The target is dimethylarginine dimethylaminohydrolase 2 from Actinopteri.

Target sequence: MANIYPYGCFTHAIVRGIPESFGKLAEGGDGFQTDIAKAKRQMGVLTGALRQKVGLQLIEIQVDSDLPESWRIEDIAVIQGDTALITRPFKQQRCCEAEAVRRVLNELNMTVVEMGEEEGGSGGATLEGSDVLFTGKEFFVGISKHTNHRGAEILADTFRDFAVSTVPVCGGSRLKNICSMGGPDTIIISNSDGAKKTLRVMEQLSDHHYEILSVSEEVAANCIYIRGPAKVDYLLHPTAEECSDSIAAFQRLTDYTLLPTACSEASKLGGALSSFCLLINKKHTY

Starting minibinder sequence: MRRLFLPYQDRDGEPILFFYPGVPNFSEDDELFRFYLRRLRRAGSLREFRRIARELIRALRRR

The two are predicted to dock like this:
Amino acid sequence: MANIYPYGCFTHAIVRGIPESFGKLAEGGDGFQTDIAKAKRQMGVLTGALRQKVGLQLIEIQVDSDLPESWRIEDIAVIQGDTALITRPFKQQRCCEAEAVRRVLNELNMTVVEMGEEEGGSGGATLEGSDVLFTGKEFFVGISKHTNHRGAEILADTFRDFAVSTVPVCGGSRLKNICSMGGPDTIIISNSDGAKKTLRVMEQLSDHHYEILSVSEEVAANCIYIRGPAKVDYLLHPTAEECSDSIAAFQRLTDYTLLPTACSEASKLGGALSSFCLLINKKHTY
Amino acid sequence: MRRLFLPYQDRDGEPILFFYPGVPNFSEDDELFRFYLRRLRRAGSLREFRRIARELIRALRRR
């Protein structure tokens, strides 16, 4: 039997900066009022916290203004252990984001698996990492506009040691808009009716027990939990300005180092804190 | 060993797919598997479906 590590033991983060084209891929060109300079400052605070406070090694991929959504690097790969699955995003123009991510993953000596084209005219598999919740024990794959059942099947074929369950995404556009990991066996989730429906499905499918940390604001449901190299539990969560009614919930996590980190510009585009990075555990060999 | 693929169709919702790893190899013509497949198709709720799926997995592993 494979050993199960507690969730959150990460050592590296792959990030990609905010391009000057930030916000321009919004469907229909609806004129979202995004502030690129503010987005860059918010990302700088997040990457600074990861590098300097948590102690992760950051690998920064150069921005490409031809790829307006490339800051959402979470979507481009699903990583567990030494294996990385390069996804096939819903929007065709995002498929070019994979090249730089693949290069970094290869340099990290990961086993890289790529989603291939679907044969037989089915319309193709889609998978975005923001629809994937890995709990340390199993995968939940949100079925959404961006992720379909074929994508979930490919994920299951890649990570064969883990149970994989599809779940409906209710109350948000992607699974990680309504929930995220808050620690070993701990799931942070929105208290909306939609998120509760998704949670009920997860609970009926799982053989594992998870502690649930319920939050009031949708933005607060997406946090980044890391147990850093110094064995300190860190939780990056949105600021009190973004989620004032949820701050008390985070404070119930005793012995955590809480790192408020703004993500309001990403939120305008459906993103969240976890959108900015791919987290990797590179174990030492002894 | 193989993965067990079990689809569940909610009457008014999207199908739910479940992939369970680490079961012994079996033929889809296997009488034990077909017995449980009939029960899975008649399940009236996701909770009942998952319970039957657990019974199937245990039965396959006992062989």

Every structure and outcome below is a computed prediction, and none has been checked by experiment.

## Mutant 1: L46->D

Q: In the starting design, our first baseline, L46 on the binder's second helix rests against target V201, Q204 and L205. If we swap in L46->D, does the binder hold on any differently?

A: Yes, its predicted hold is far weaker, and it can no longer be placed confidently on the target. Burying a charge against valine and leucine is probably too costly.

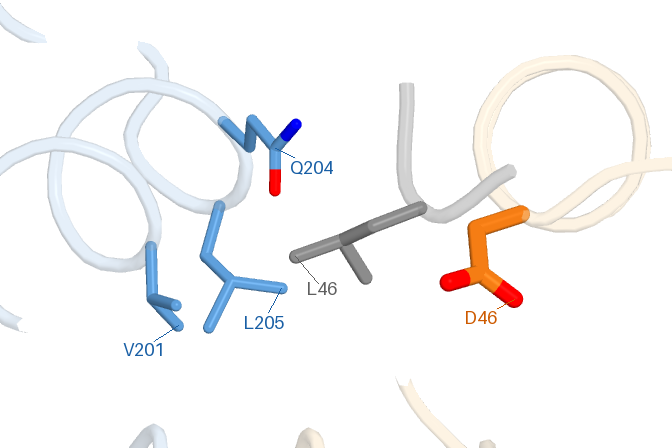
L46->D beside target V201, Q204 and L205, with the old side chain gray, the new one orange and target residues blue. Only one of the repeated predictions is pictured each time, with dashes for its possible hydrogen bonds; the text goes by what most predictions agree on, which may be fewer bonds.

## Mutant 2: P15->R

Q: P15, on the binder's second strand, touches target H149 and hydrogen-bonds to it through the backbone. How does P15->R affect the favorability of binding?

A: Predicted favorability goes up, and this mutant becomes the baseline. R15 keeps the hydrogen bond without the packing, while binder E14 now meets target P168. Proline fits strands poorly, so its removal may be what helps.

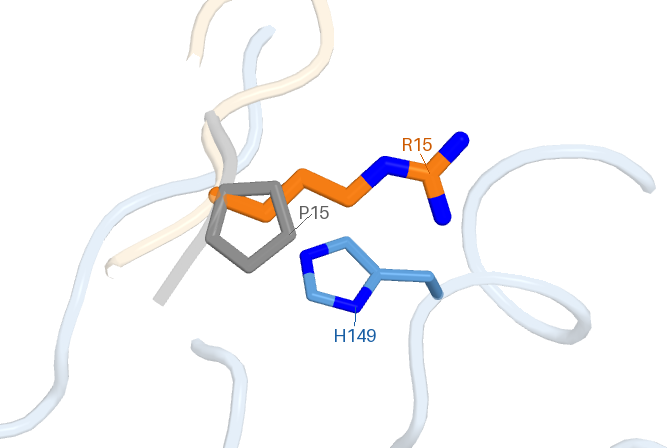
P15->R beside target H149.

## Mutant 3: R3->P

Q: R3, on the binder's first strand, lies against target A156 and D157, hydrogen-bonding to the former's backbone and forming a salt bridge with the latter. If my budget only covers improvements, does R3->P qualify?

A: It doesn't; predicted binding drops sharply, and no reliable binding geometry emerges. Proline cannot replace arginine's polar interactions and may also distort the strand.

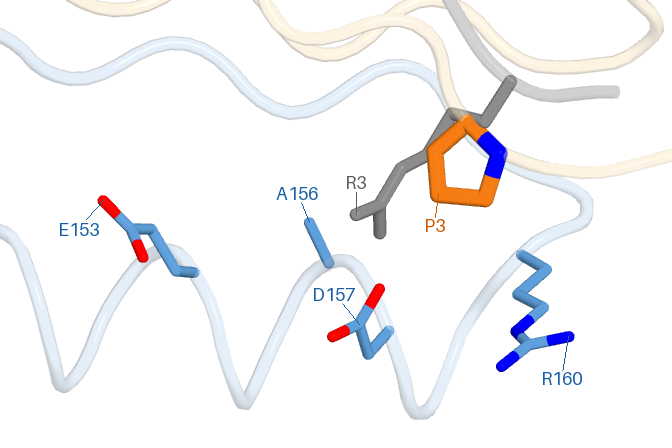
R3->P with target E153, A156, D157 and R160.

## Mutant 4: L46->R

Q: Binder L46 nestles against target V201, Q204 and L205. Is binding impaired by L46->R?

A: Yes, severely in the prediction, which leaves the binder's position uncertain. With either charge faring badly, this patch seems to need a nonpolar partner.

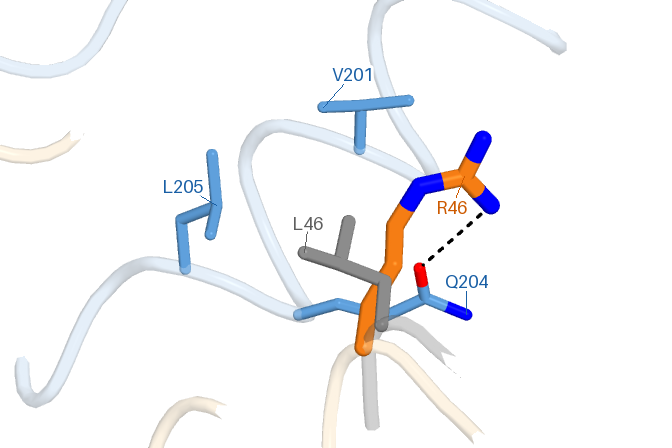
L46->R with target V201, Q204 and L205.

## Mutant 5: Y20->R

Q: Y20, on the binder's second strand, leans on target A163. Does swapping in Y20->R change the binder's grip?

A: Yes, the predicted grip weakens. Yet arginine still touches A163 and adds hydrogen bonds to target S165 and the L205 backbone, while binder F18 also reaches L205. These contacts don't explain the loss.

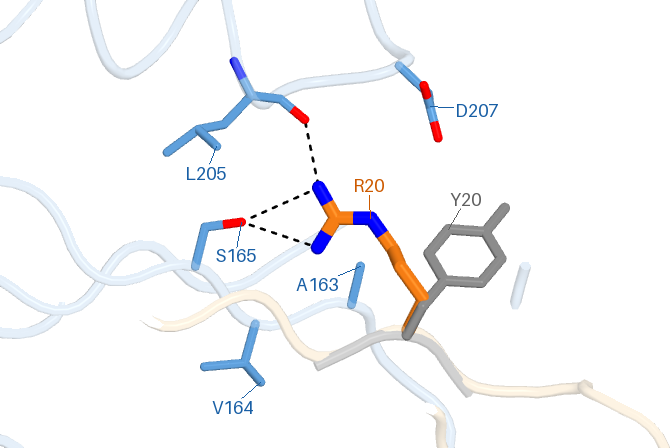
Y20->R with target A163, S165 and L205.

## Mutant 6: R50->N

Q: R50, on the binder's second helix, lies against target L205, hydrogen-bonds to its backbone and forms a salt bridge with target D207. What does R50->N do to the favorability of binding?

A: It goes down in the prediction. N50 bonds to the target's Q204 backbone instead. Binder F18 and R54 pick up contacts, but these apparently cannot make up for arginine's reach and charge.

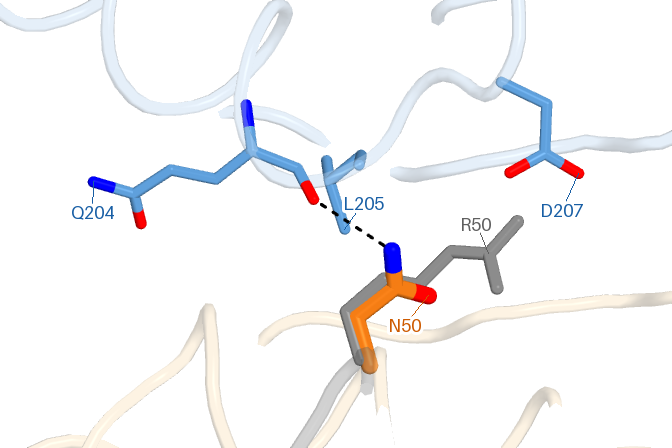
R50->N with target Q204, L205 and D207.

## Mutant 7: P21->N

Q: P21, on the binder's second strand, sits against target loop residues D161, F162 and A163. Does P21->N earn a place on a budget reserved for improvements?

A: No, expected binding falls steeply, with no dependable placement of the binder. Proline's rigid ring may fit this loop in a way that flexible, polar asparagine cannot.

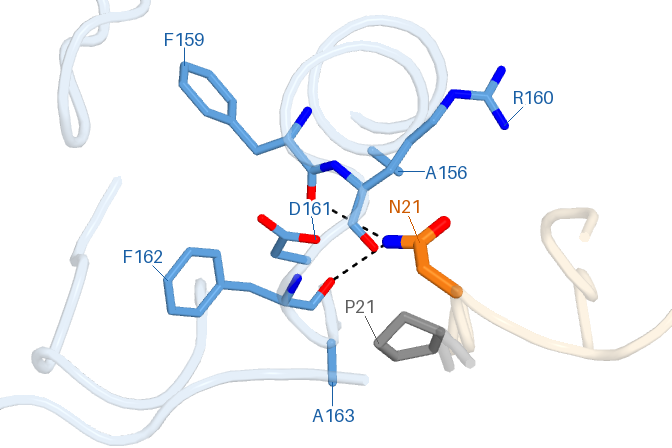
P21->N with target D161, F162, A163 and nearby residues.

## Mutant 8: R50->E

Q: Binder R50 engages target L205 and pairs with D207. Does R50->E impair binding?

A: Yes, predicted binding suffers badly, and the arrangement of the complex becomes uncertain. Glutamate probably repels D207, which would explain why it costs more than neutral asparagine.

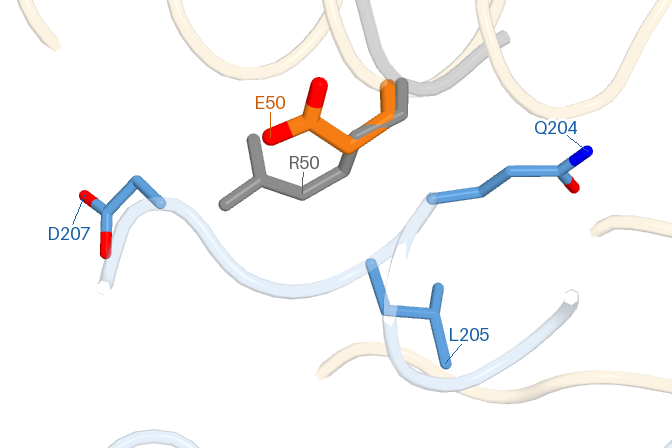
R50->E with target Q204, L205 and D207.

## Mutant 9: R3->N

Q: Binder R3 contacts A156 and pairs with D157 on a target helix. With R3->N swapped in, does the binder hold on differently?

A: Yes, it is predicted to lose much of its hold, and no trustworthy placement is found. Asparagine lacks proline's backbone constraint, so the shared problem is likely the loss of a long, positive side chain.

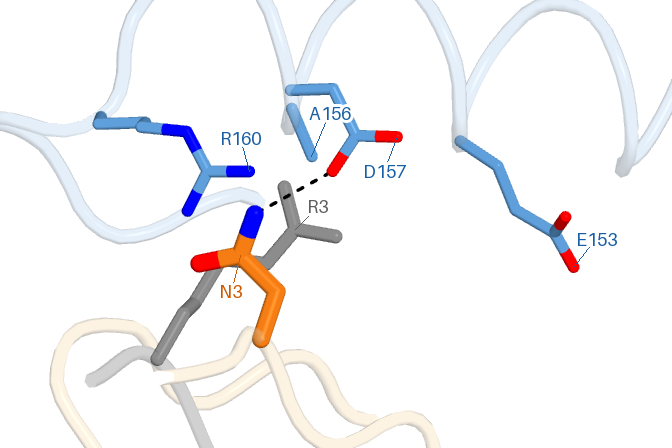
R3->N with target E153, A156, D157 and R160.

## Mutant 10: R54->H

Q: R54, on the binder's second helix, hydrogen-bonds to the target's S206 backbone and forms a salt bridge with D207. How does the favorability of binding respond to R54->H?

A: Computed favorability falls a long way. Histidine makes only a hydrogen bond to D207. Elsewhere, binder R50 gains a bond to the target's Q204 backbone, and binder E14 leaves target P168. Shorter and mostly neutral, histidine is probably a poor partner for this acidic site.

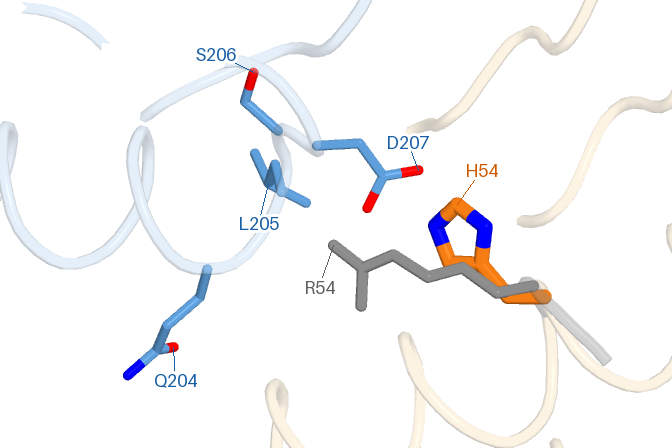
R54->H with target Q204, L205, S206 and D207.

## Mutant 11: Y20->F

Q: Binder Y20 touches target A163. I can only pay for better binders, so does Y20->F make the cut?

A: It doesn't; modelled binding is much weaker. F20 has no consistent contact with the target, although binder F18 gains one with target L205. Tyrosine's hydroxyl seems to matter, and arginine's polar tip might be why that substitution costs less.

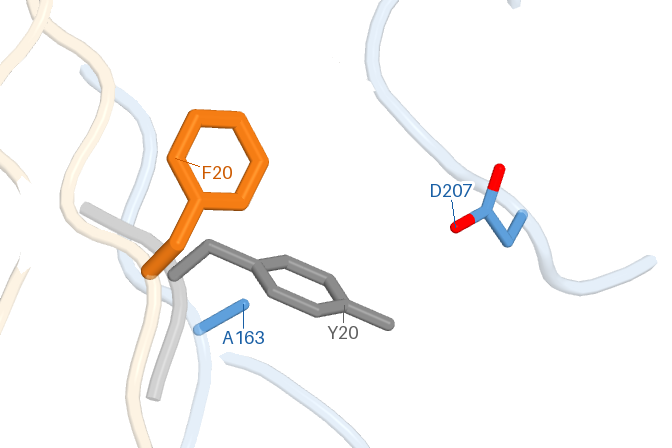
Y20->F with target A163 and D207.

## Mutant 12: R15->I

Q: Binder R15 hydrogen-bonds through its backbone to target H149. Is binding impaired by R15->I?

A: Not at all; predicted binding is greatly enhanced, making this the new baseline. I15 keeps the bond and restores packing against H149, though binder E14 loses touch with target P168. Isoleucine plausibly combines the nonpolar contact that proline offers with a branched shape well suited to strands.

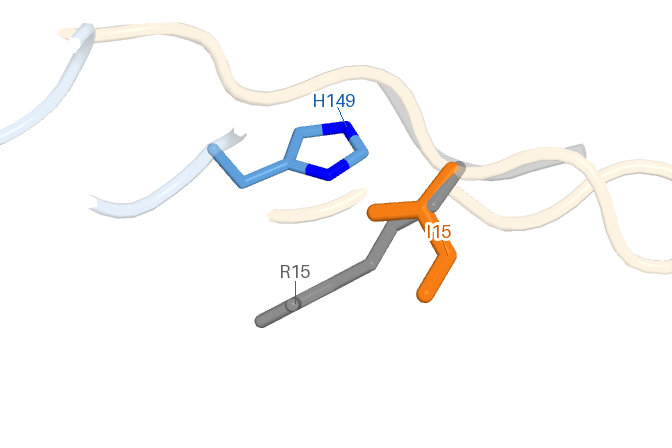
R15->I beside target H149.

## Mutant 13: F19->Y

Q: F19, on the binder's second strand, presses against target E153, A156 and V164, pairing backbones with V164. If we swap in F19->Y, does the hold change?

A: Yes, the predicted hold is far weaker. The contacts stay the same and so offer no explanation. One possibility is that the added hydroxyl is awkward to bury here.

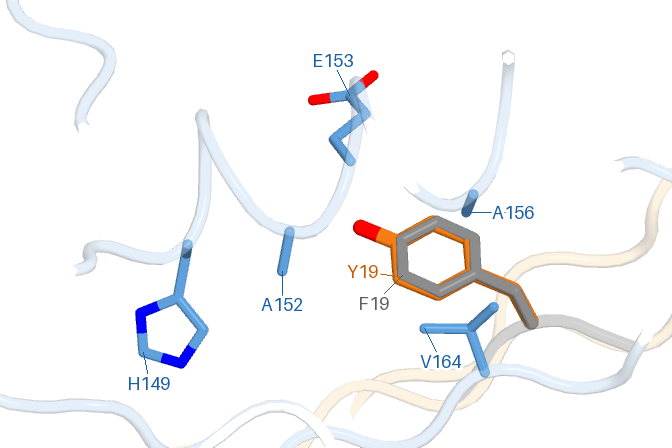
F19->Y with target H149, A152, E153, A156 and V164.

## Mutant 14: R50->K

Q: Binder R50 rests on target L205, bonds to its backbone and pairs with D207. How is the favorability of binding affected by R50->K?

A: It drops sharply in the prediction. Lysine keeps the hydrogen bond and salt bridge but loses the packing against L205. Charge alone seems insufficient, and arginine's broad, flat end may supply the fit.

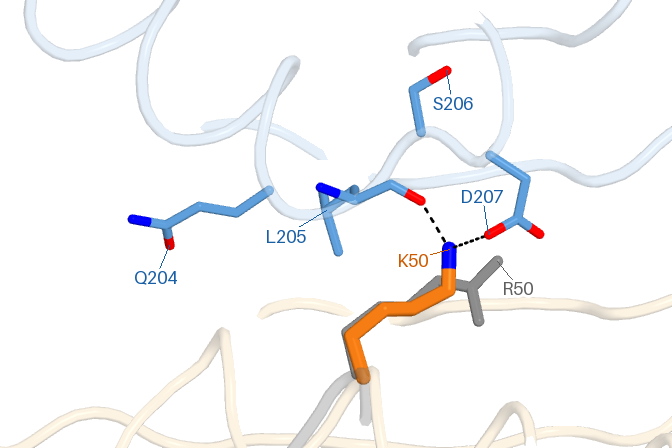
R50->K with target Q204, L205, S206 and D207.

## Mutant 15: L17->S

Q: L17, on the binder's second strand, touches target H149 and T166 and pairs backbones with T166. On an improvements-only budget, does L17->S qualify?

A: No, expected binding is far lower. Serine keeps the T166 interactions and trades packing against H149 for a hydrogen bond, while binder F19 gains contact with target A152. Leucine's nonpolar bulk is likely worth more than these additions.

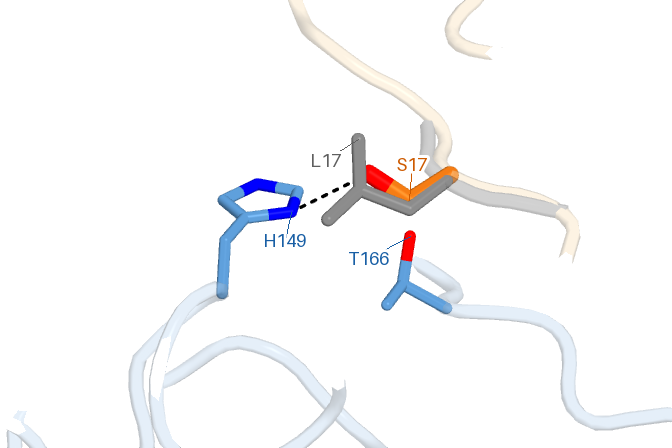
L17->S with target H149 and T166.

## What this target wants

The best design is mutant 12, predicted to bind far better than the start. It differs only by P15->I, reached by way of arginine.

Final sequence: MRRLFLPYQDRDGEIILFFYPGVPNFSEDDELFRFYLRRLRRAGSLREFRRIARELIRALRRR

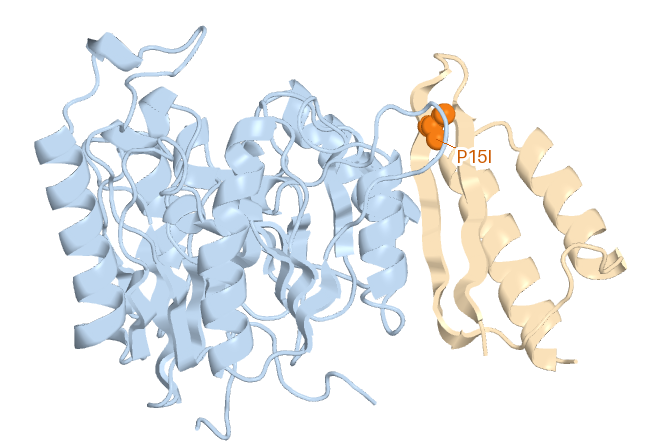
The final complex, with the target pale blue, the binder pale orange and the P15->I side chain as orange spheres.

The predictions favor a binder strand that pairs its backbone with target V164 and T166 and presents nonpolar side chains: I15 and L17 against target H149, F19 against target E153, A156 and V164, and P21 against the target's D161 to A163 loop. Binder L46 covers the patch around target V201 and L205. Binder I16 also touches L205, though its role is untested.

Around this core, they favor arginines facing acidic residues: binder R3 for target D157, and binder R50 and R54 for target D207. Tyrosine is preferred at binder position 20, despite having no steady target contact in the final complex.

On the binder, the predictions argue against a charge at position 46, small polar residues at 17 or 21, a hydroxyl on F19, and shorter replacements for those arginines. Even conservative substitutions can be costly here, and extra hydrogen bonds do not guarantee better predicted binding.